Scientist: The target is Rpo11, a subunit of DNA-directed RNA polymerase from Acidilobales, and the site is a patch of strands and neighbouring loops.

The target sequence: MAGDIKITKTDQGIYKVEIEGEDHTIGNLLSTVLQTLKGVNIAYYEVPHPLENRLIIYMDLDENIDPKDKLIEALQKIKEMNEEFKKKYIEKIKEMNINIEI

The starting antibody Fv, numbered sequentially along each chain: VH: EVQLVQSGAEVKKPGSSVKVSCKASGYTFTSWIAHWVRQAPGQGLEWIGEIDFEDGETKYNQKFKDRATLTVDKSTSTAYMELSSLRSEDTAVYYCARHKRRSITGSKIVWGQGTLVTVSS VL: DIQMTQSPSSVSASVGDRVTITCKASQSVVFLLAWYQQKPGKSPKLLIYKAKKLQSGVPSRFSDSGSGTDFTLTISSLQPEDFATYFCQQLFESPLTFGGGTKVEIK

Predicted starting complex, target first:
Amino acid sequence: MAGDIKITKTDQGIYKVEIEGEDHTIGNLLSTVLQTLKGVNIAYYEVPHPLENRLIIYMDLDENIDPKDKLIEALQKIKEMNEEFKKKYIEKIKEMNINIEI
Amino acid sequence: EVQLVQSGAEVKKPGSSVKVSCKASGYTFTSWIAHWVRQAPGQGLEWIGEIDFEDGETKYNQKFKDRATLTVDKSTSTAYMELSSLRSEDTAVYYCARHKRRSITGSKIVWGQGTLVTVSS
Amino acid sequence: DIQMTQSPSSVSASVGDRVTITCKASQSVVFLLAWYQQKPGKSPKLLIYKAKKLQSGVPSRFSDSGSGTDFTLTISSLQPEDFATYFCQQLFESPLTFGGGTKVEIK
Repeated sequence: MAGDIKITKTDQGIYKVEIEGEDHTIGNLLSTVLQTLKGVNIAYYEVPHPLENRLIIYMDLDENIDPKDKLIEALQKIKEMNEEFKKKYIEKIKEMNINIEI
Repeated sequence: EVQLVQSGAEVKKPGSSVKVSCKASGYTFTSWIAHWVRQAPGQGLEWIGEIDFEDGETKYNQKFKDRATLTVDKSTSTAYMELSSLRSEDTAVYYCARHKRRSITGSKIVWGQGTLVTVSS
Repeated sequence: DIQMTQSPSSVSASVGDRVTITCKASQSVVFLLAWYQQKPGKSPKLLIYKAKKLQSGVPSRFSDSGSGTDFTLTISSLQPEDFATYFCQQLFESPLTFGGGTKVEIK
């Protein structure tokens, strides 16, 4: 079940996206992909309390850009990246000949 | 290229007020935030506050909230800082600095040349 | 208010030396930090904002690193024109506080 997501702004105009139930795995991937998108000047993540399982994404966006649109765009790109990785490597993994000895 | 030109040096008596201006030269700016910073002789930099040119919204360092007033005049592209009830410890160089409203981190910060305000009896 | 602690307060160095200046915030400022150079009688000059972006006309010998609370400005090979005072400023929340400065002096 997906956790809550909340978008607010700091007093200096930086968008703060809080995502419950996520950590460094999603944080690093999402912020890295956001940095590649047009109109995203900065994207950064924090996991302020690792035991609380809460992720914060910070974004600085160009004027008149909706943070929701950029989040969706990033998620779509992540989906494409994952499909490309699967396509490239699933056959290589199946061809591996692995012997495990004790 | 935007340049910021500030009003000239002033000598003031304790208890009076000073109003420093900061005018943009070059092309017209539209969505700017103006910041005011001071530096006492031989000292570091101290942030006074900021004002949004578009809507006139202000934020003040709590230290100056009761004495500082930031205003803008859009028609002349000029920002103003007024400091009242002056004391000798208010002697400093006062700087304006501006960046595009979009984001402080997404734009260049441009500084004015500074205005020396001397408060002495 | 976010306190910015800058060290050292001064450093004596020779041309060609590597100089490292640190800035520590009392709480996370994420990436939102700027570095300035100020020469006597002059206004501050922006060197780097957003931790890594050099301003136009700033030599590549200037770099910074860090995020969160700990930030470092490095001058890889000190030049005669680099003798100045350096300040950090956090850009995360008002009041936008400065470090106390680091004076880089000729040895």

What does the site offer?

Colleague: Its strands carry Ile14, Ile42, Tyr44 and Tyr58 beside the polar Thr10, Asn41, Glu46 and Asp60. Its loops supply Asp11, Gln12, Asp62 and Glu63. All structures and binding effects here are computed, and only experiments could confirm them.

Scientist: What does heavy E50L + heavy S103K do?

Colleague: It is predicted to be damaging. Heavy Glu50 hydrogen-bonds to target Gln12, which leucine's side chain cannot do, while heavy Ser103 has no consistent contact. Losing that bond may matter, but the variant cannot be placed reliably, and neither replacement is isolated.

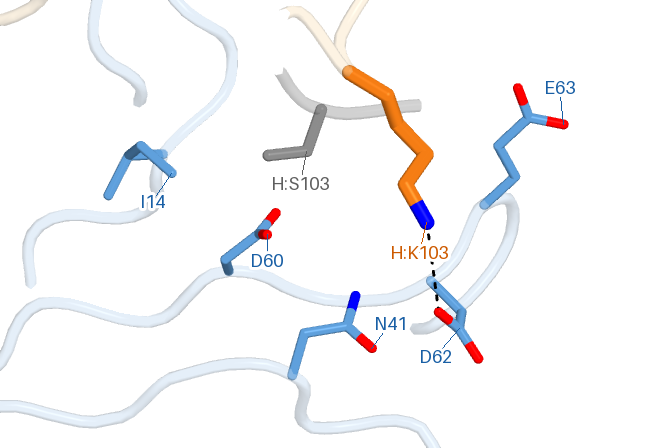
Heavy S103K near target Asp60, Asp62 and Glu63, with the old side chain gray, the new one orange and target residues blue. Throughout, dashed lines are the polar contacts of just the one model drawn; the text goes by what most predictions agree on, which may be fewer bonds.

Scientist: And heavy E50A + light S94N?

Colleague: This pair is also predicted to be damaging. Alanine removes the group that bonds to target Gln12, and asparagine replaces a serine bonded to target Asp11 and Gln12. Either could disturb the hold on that loop, though the new contacts are uncertain.

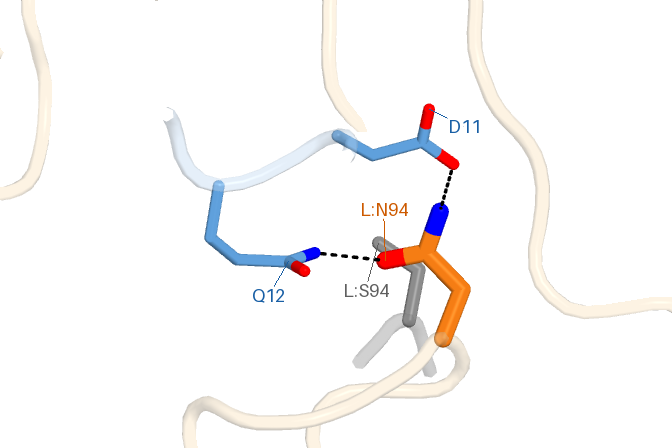
Light S94N beside target Asp11 and Gln12.

Scientist: What about heavy T105Y alone?

Colleague: The predicted effect is damaging. The threonine hydrogen-bonds to target Asp60. Tyrosine carries its hydroxyl much farther out and may not fit, but there is no dependable structure to confirm that.

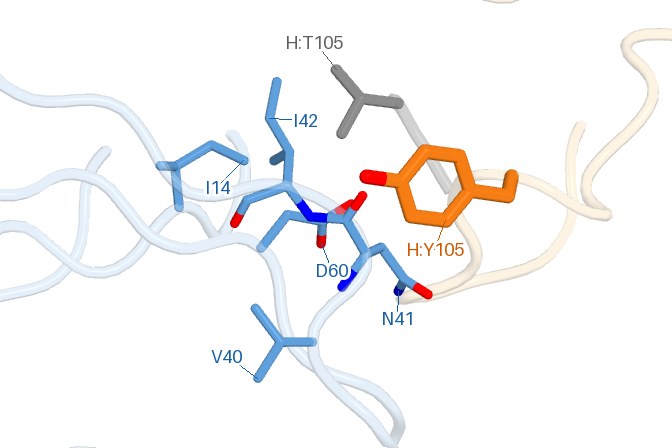
Heavy T105Y, overlaid on the earlier design's pose, near target Asn41, Ile42 and Asp60.

Scientist: How does light V30M + light K53S fare?

Colleague: It is predicted to be damaging. Light Val30 rests against target Tyr44 and Tyr58, while light Lys53 only grazes target Asn41. The longer methionine might crowd the rings, although the variant's placement is unresolved.

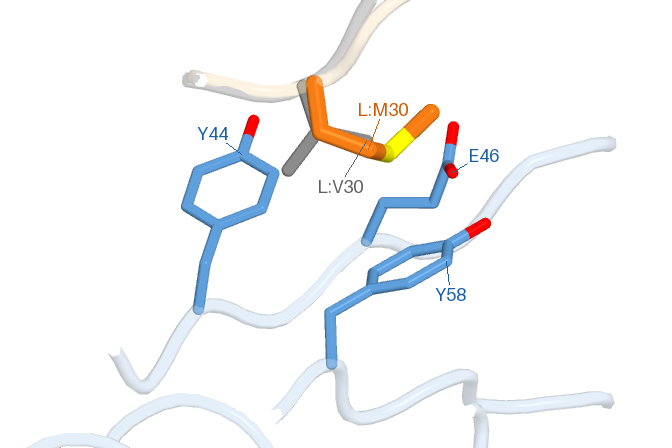
Light V30M with target Tyr44, Glu46 and Tyr58.

Scientist: And heavy S103Y + light V30G?

Colleague: Damaging, by prediction. Glycine removes the side chain that meets the target tyrosines, and tyrosine adds bulk where heavy Ser103 has no regular partner. Without a trustworthy arrangement, either could be responsible.

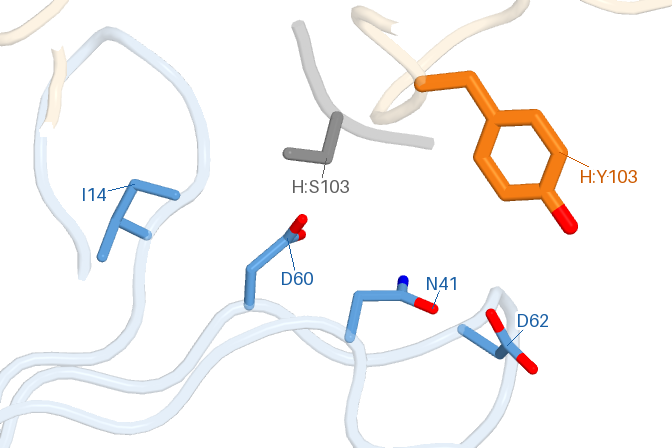
Heavy S103Y, overlaid on the earlier design's pose, near target Asn41, Asp60 and Asp62.

Scientist: What happens with light V30A?

Colleague: It is predicted to be advantageous, and replaces the starting sequence as the working design. Alanine still meets target Tyr44 and Tyr58, and the backbone of light Phe92 gains a hydrogen bond to target Thr10. A methyl group may preserve the packing while letting the light chain settle more comfortably.

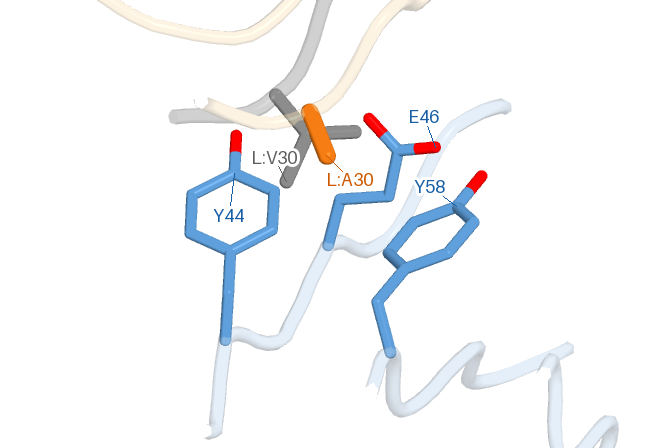
Light V30A with target Tyr44, Glu46 and Tyr58.

Scientist: From there, what does heavy I104P do?

Colleague: It is predicted to be tolerated, with essentially no change. Isoleucine has no persistent contact, and proline merely brushes target Asp60. The working design keeps isoleucine.

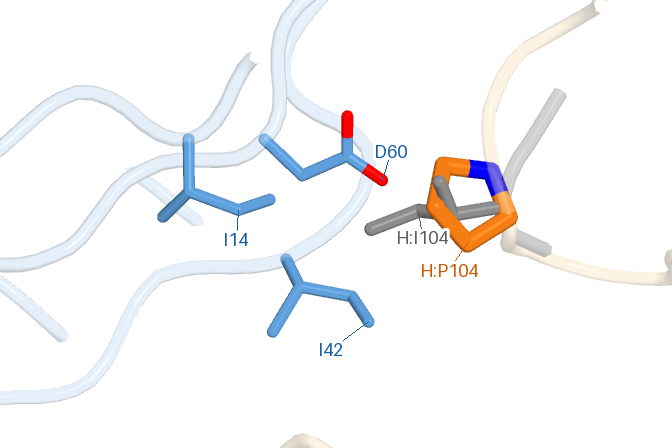
Heavy I104P near target Ile14, Ile42 and Asp60.

Scientist: How about light A30L + light L96H?

Colleague: That is predicted to be severely damaging. Leucine may be too large against the target tyrosines, while histidine puts a polar ring where light Leu96 lies against target Gln12. No reliable complex emerges to separate these explanations.

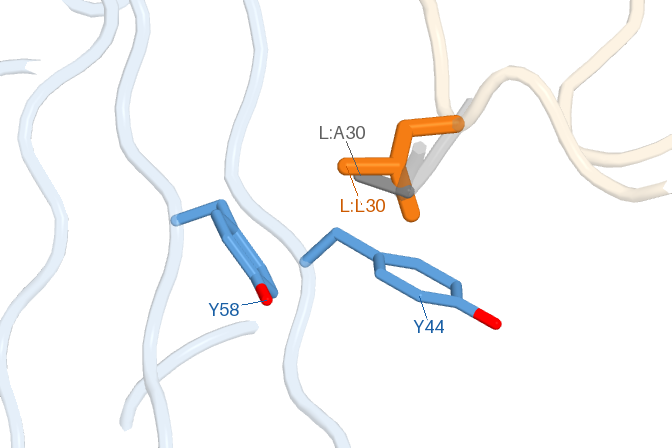
Light A30L beside target Tyr44 and Tyr58.

Scientist: And light L91N + light S94L?

Colleague: The pair is predicted to be damaging. Light Leu91 hardly reaches target Gln12, whereas light Ser94 bonds to both it and target Asp11. Losing the serine hydroxyl is a plausible cause, though the new geometry is uncertain.

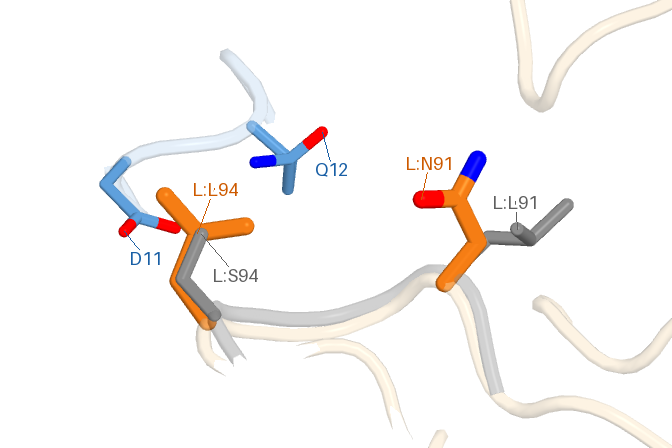
Light L91N + light S94L, overlaid on the earlier design's pose, beside target Asp11 and Gln12.

Scientist: What comes of heavy R102N + light E93D?

Colleague: A damaging effect is predicted. Heavy Arg102 bonds to the backbone of target Asp62 and leans on target Glu63, while light Glu93 skims target Thr10, Asp11 and Gln12. Both replacements shorten the side chain, but with no dependable placement, the cause stays open.

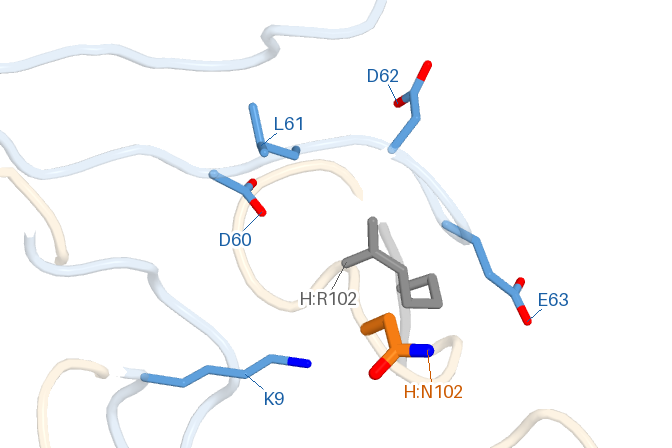
Heavy R102N near target Asp60, Asp62 and Glu63.

Scientist: What about heavy I104P + light L32A?

Colleague: This is predicted to be strongly advantageous, and both replacements enter the working design. Light Leu32 sits against target Ile14, which alanine scarcely reaches. Neighbouring light Phe31, however, gains contacts with target Ile14, Tyr58 and Met59, suggesting that the smaller residue makes room for its ring. Heavy Pro104 only grazes target Asn41 and Asp62. Since proline alone changes little, light L32A probably drives the gain, though the two could cooperate.

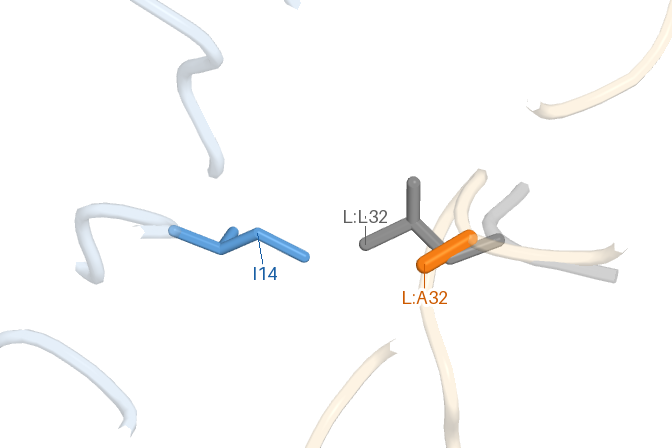
Light L32A beside target Ile14.

Scientist: And heavy R102S on that background?

Colleague: It is predicted to be tolerated, with no clear difference, and is not carried forward. Serine gives up most of arginine's contact with target Glu63, so that contact appears to contribute little here.

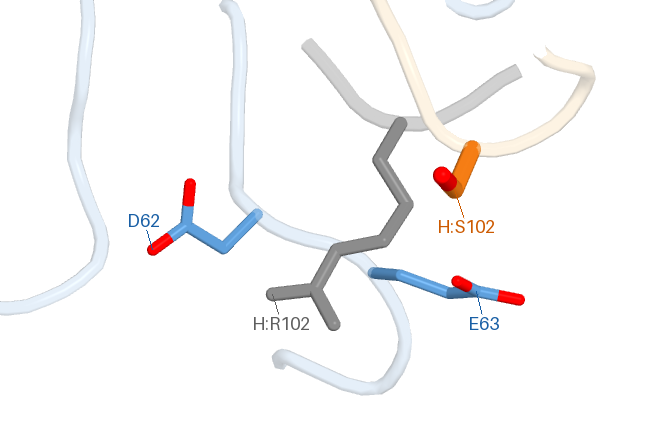
Heavy R102S near target Asp62 and Glu63.

Scientist: How does heavy T105Y + light A30G compare?

Colleague: It is predicted to be damaging. Heavy Thr105 no longer has a stable contact in the working design, and tyrosine just brushes target Asp60. Glycine retains only faint contact with target Tyr44 and Tyr58, although light Ser28 gains a hydrogen bond to the latter. The missing methyl group may explain the loss, but the heavy replacement could contribute.

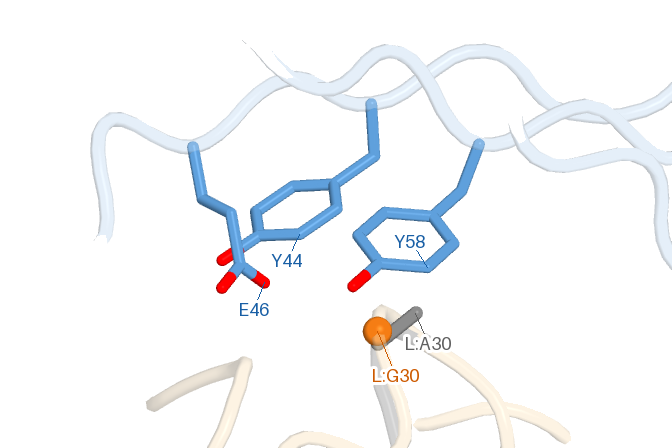
Light A30G with target Tyr44, Glu46 and Tyr58.

Scientist: What about heavy S31D + light S94L?

Colleague: The prediction is a severely damaging change. Heavy position 31 has no lasting contact either way. Light Leu94 presses against target Asp11 and Gln12 but loses serine's hydrogen bonds to Asp11. Also gone are the bond from heavy Glu50 to target Gln12, the packing of heavy Lys59 against target Asp11, and the backbone bond from light Phe92 to target Thr10. A bulky nonpolar group probably disrupts this whole polar network.

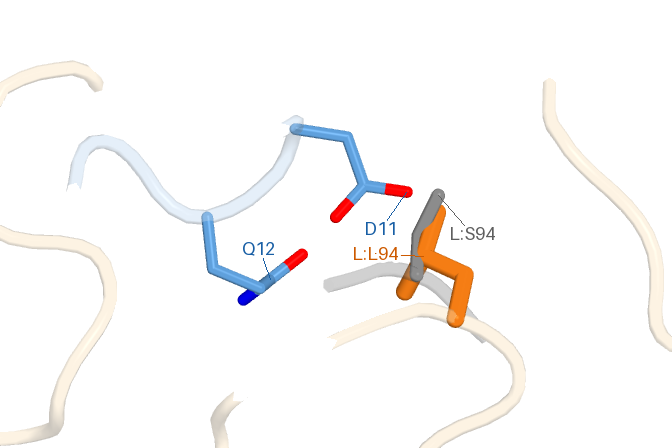
Light S94L beside target Asp11 and Gln12.

Scientist: And light F31H?

Colleague: It is predicted to be damaging. Phenylalanine spans target Ile14, Ile42, Tyr44, Tyr58, Met59 and Asp60, of which histidine keeps only Ile42 and Tyr44. The smaller, more polar ring seems less suited to this largely hydrophobic surface. Heavy Arg101 gains a salt bridge to target Glu63 as heavy Arg102 loses its contact there, apparently without making up the difference.

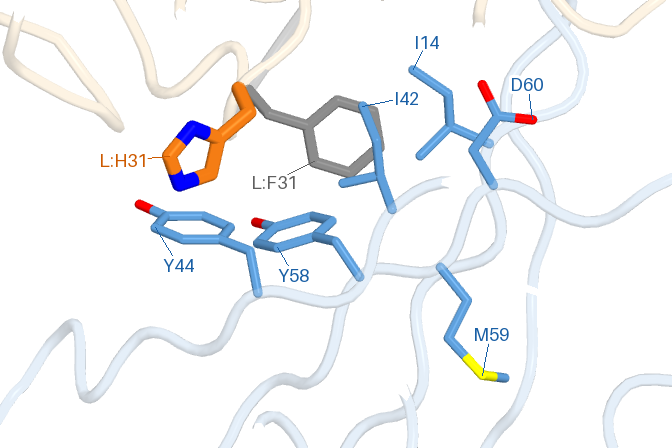
Light F31H among target Ile14, Ile42, Tyr44 and Tyr58.

Scientist: What does light S28F + light F92L do?

Colleague: Together they are predicted to be damaging. Light Phe28 trades serine's hydrogen bond to target Glu46 for packing against target Tyr44, Glu46 and Tyr58, while light Leu92 keeps phenylalanine's partners. Light Phe31 gains contact with target Ala43, but light Ala30 loses target Tyr44, and light Glu93 comes up against target Asp11. The lost contacts and repulsion between those acids may outweigh the added packing.

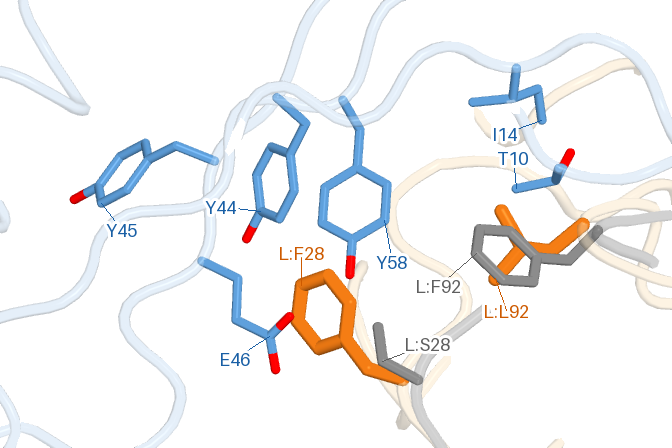
Light S28F + light F92L with target Thr10, Ile14, Tyr44, Glu46 and Tyr58.

Scientist: Which design comes out best overall?

Colleague: The one carrying light V30A + light L32A + heavy I104P. It is predicted to be far better than the start, with a confidently modelled interface.

Its sequence: VH: EVQLVQSGAEVKKPGSSVKVSCKASGYTFTSWIAHWVRQAPGQGLEWIGEIDFEDGETKYNQKFKDRATLTVDKSTSTAYMELSSLRSEDTAVYYCARHKRRSPTGSKIVWGQGTLVTVSS VL: DIQMTQSPSSVSASVGDRVTITCKASQSVAFALAWYQQKPGKSPKLLIYKAKKLQSGVPSRFSDSGSGTDFTLTISSLQPEDFATYFCQQLFESPLTFGGGTKVEIK

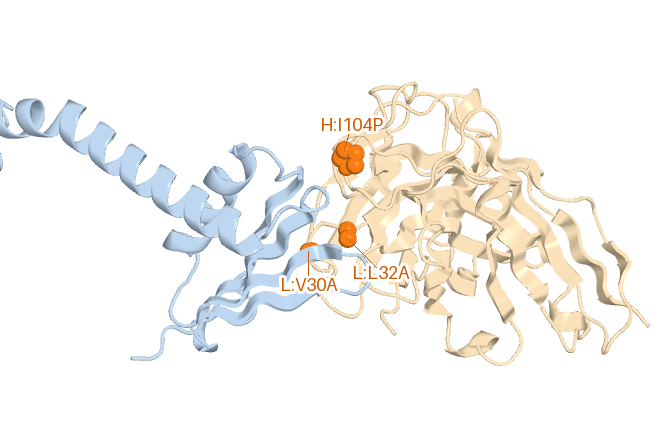
The whole final complex, with the target pale blue, the binder pale orange and side chains that differ from the start as orange spheres.

Scientist: So what does this target want from a binder?

Colleague: The predictions favor phenylalanine at light 31, spread across the target's hydrophobic strands, with alanine on either side. They also favor keeping the polar partners: light Ser94 and heavy Lys59 for target Asp11, heavy Glu50 for target Gln12, and light Ser28 for target Glu46. Light Phe92 against target Thr10 and Tyr58, and light Leu96 against target Gln12, add packing. Support for these polar and packing partners comes from contacts and paired replacements, so it is less direct. Heavy 102 accepts serine, and heavy 104 accepts proline.

The predictions argue against histidine at light 31 and tyrosine at heavy 105. Less directly, they disfavor glycine or long side chains at light 30, and nonpolar replacements for the residues that hydrogen-bond to target Asp11 and Gln12.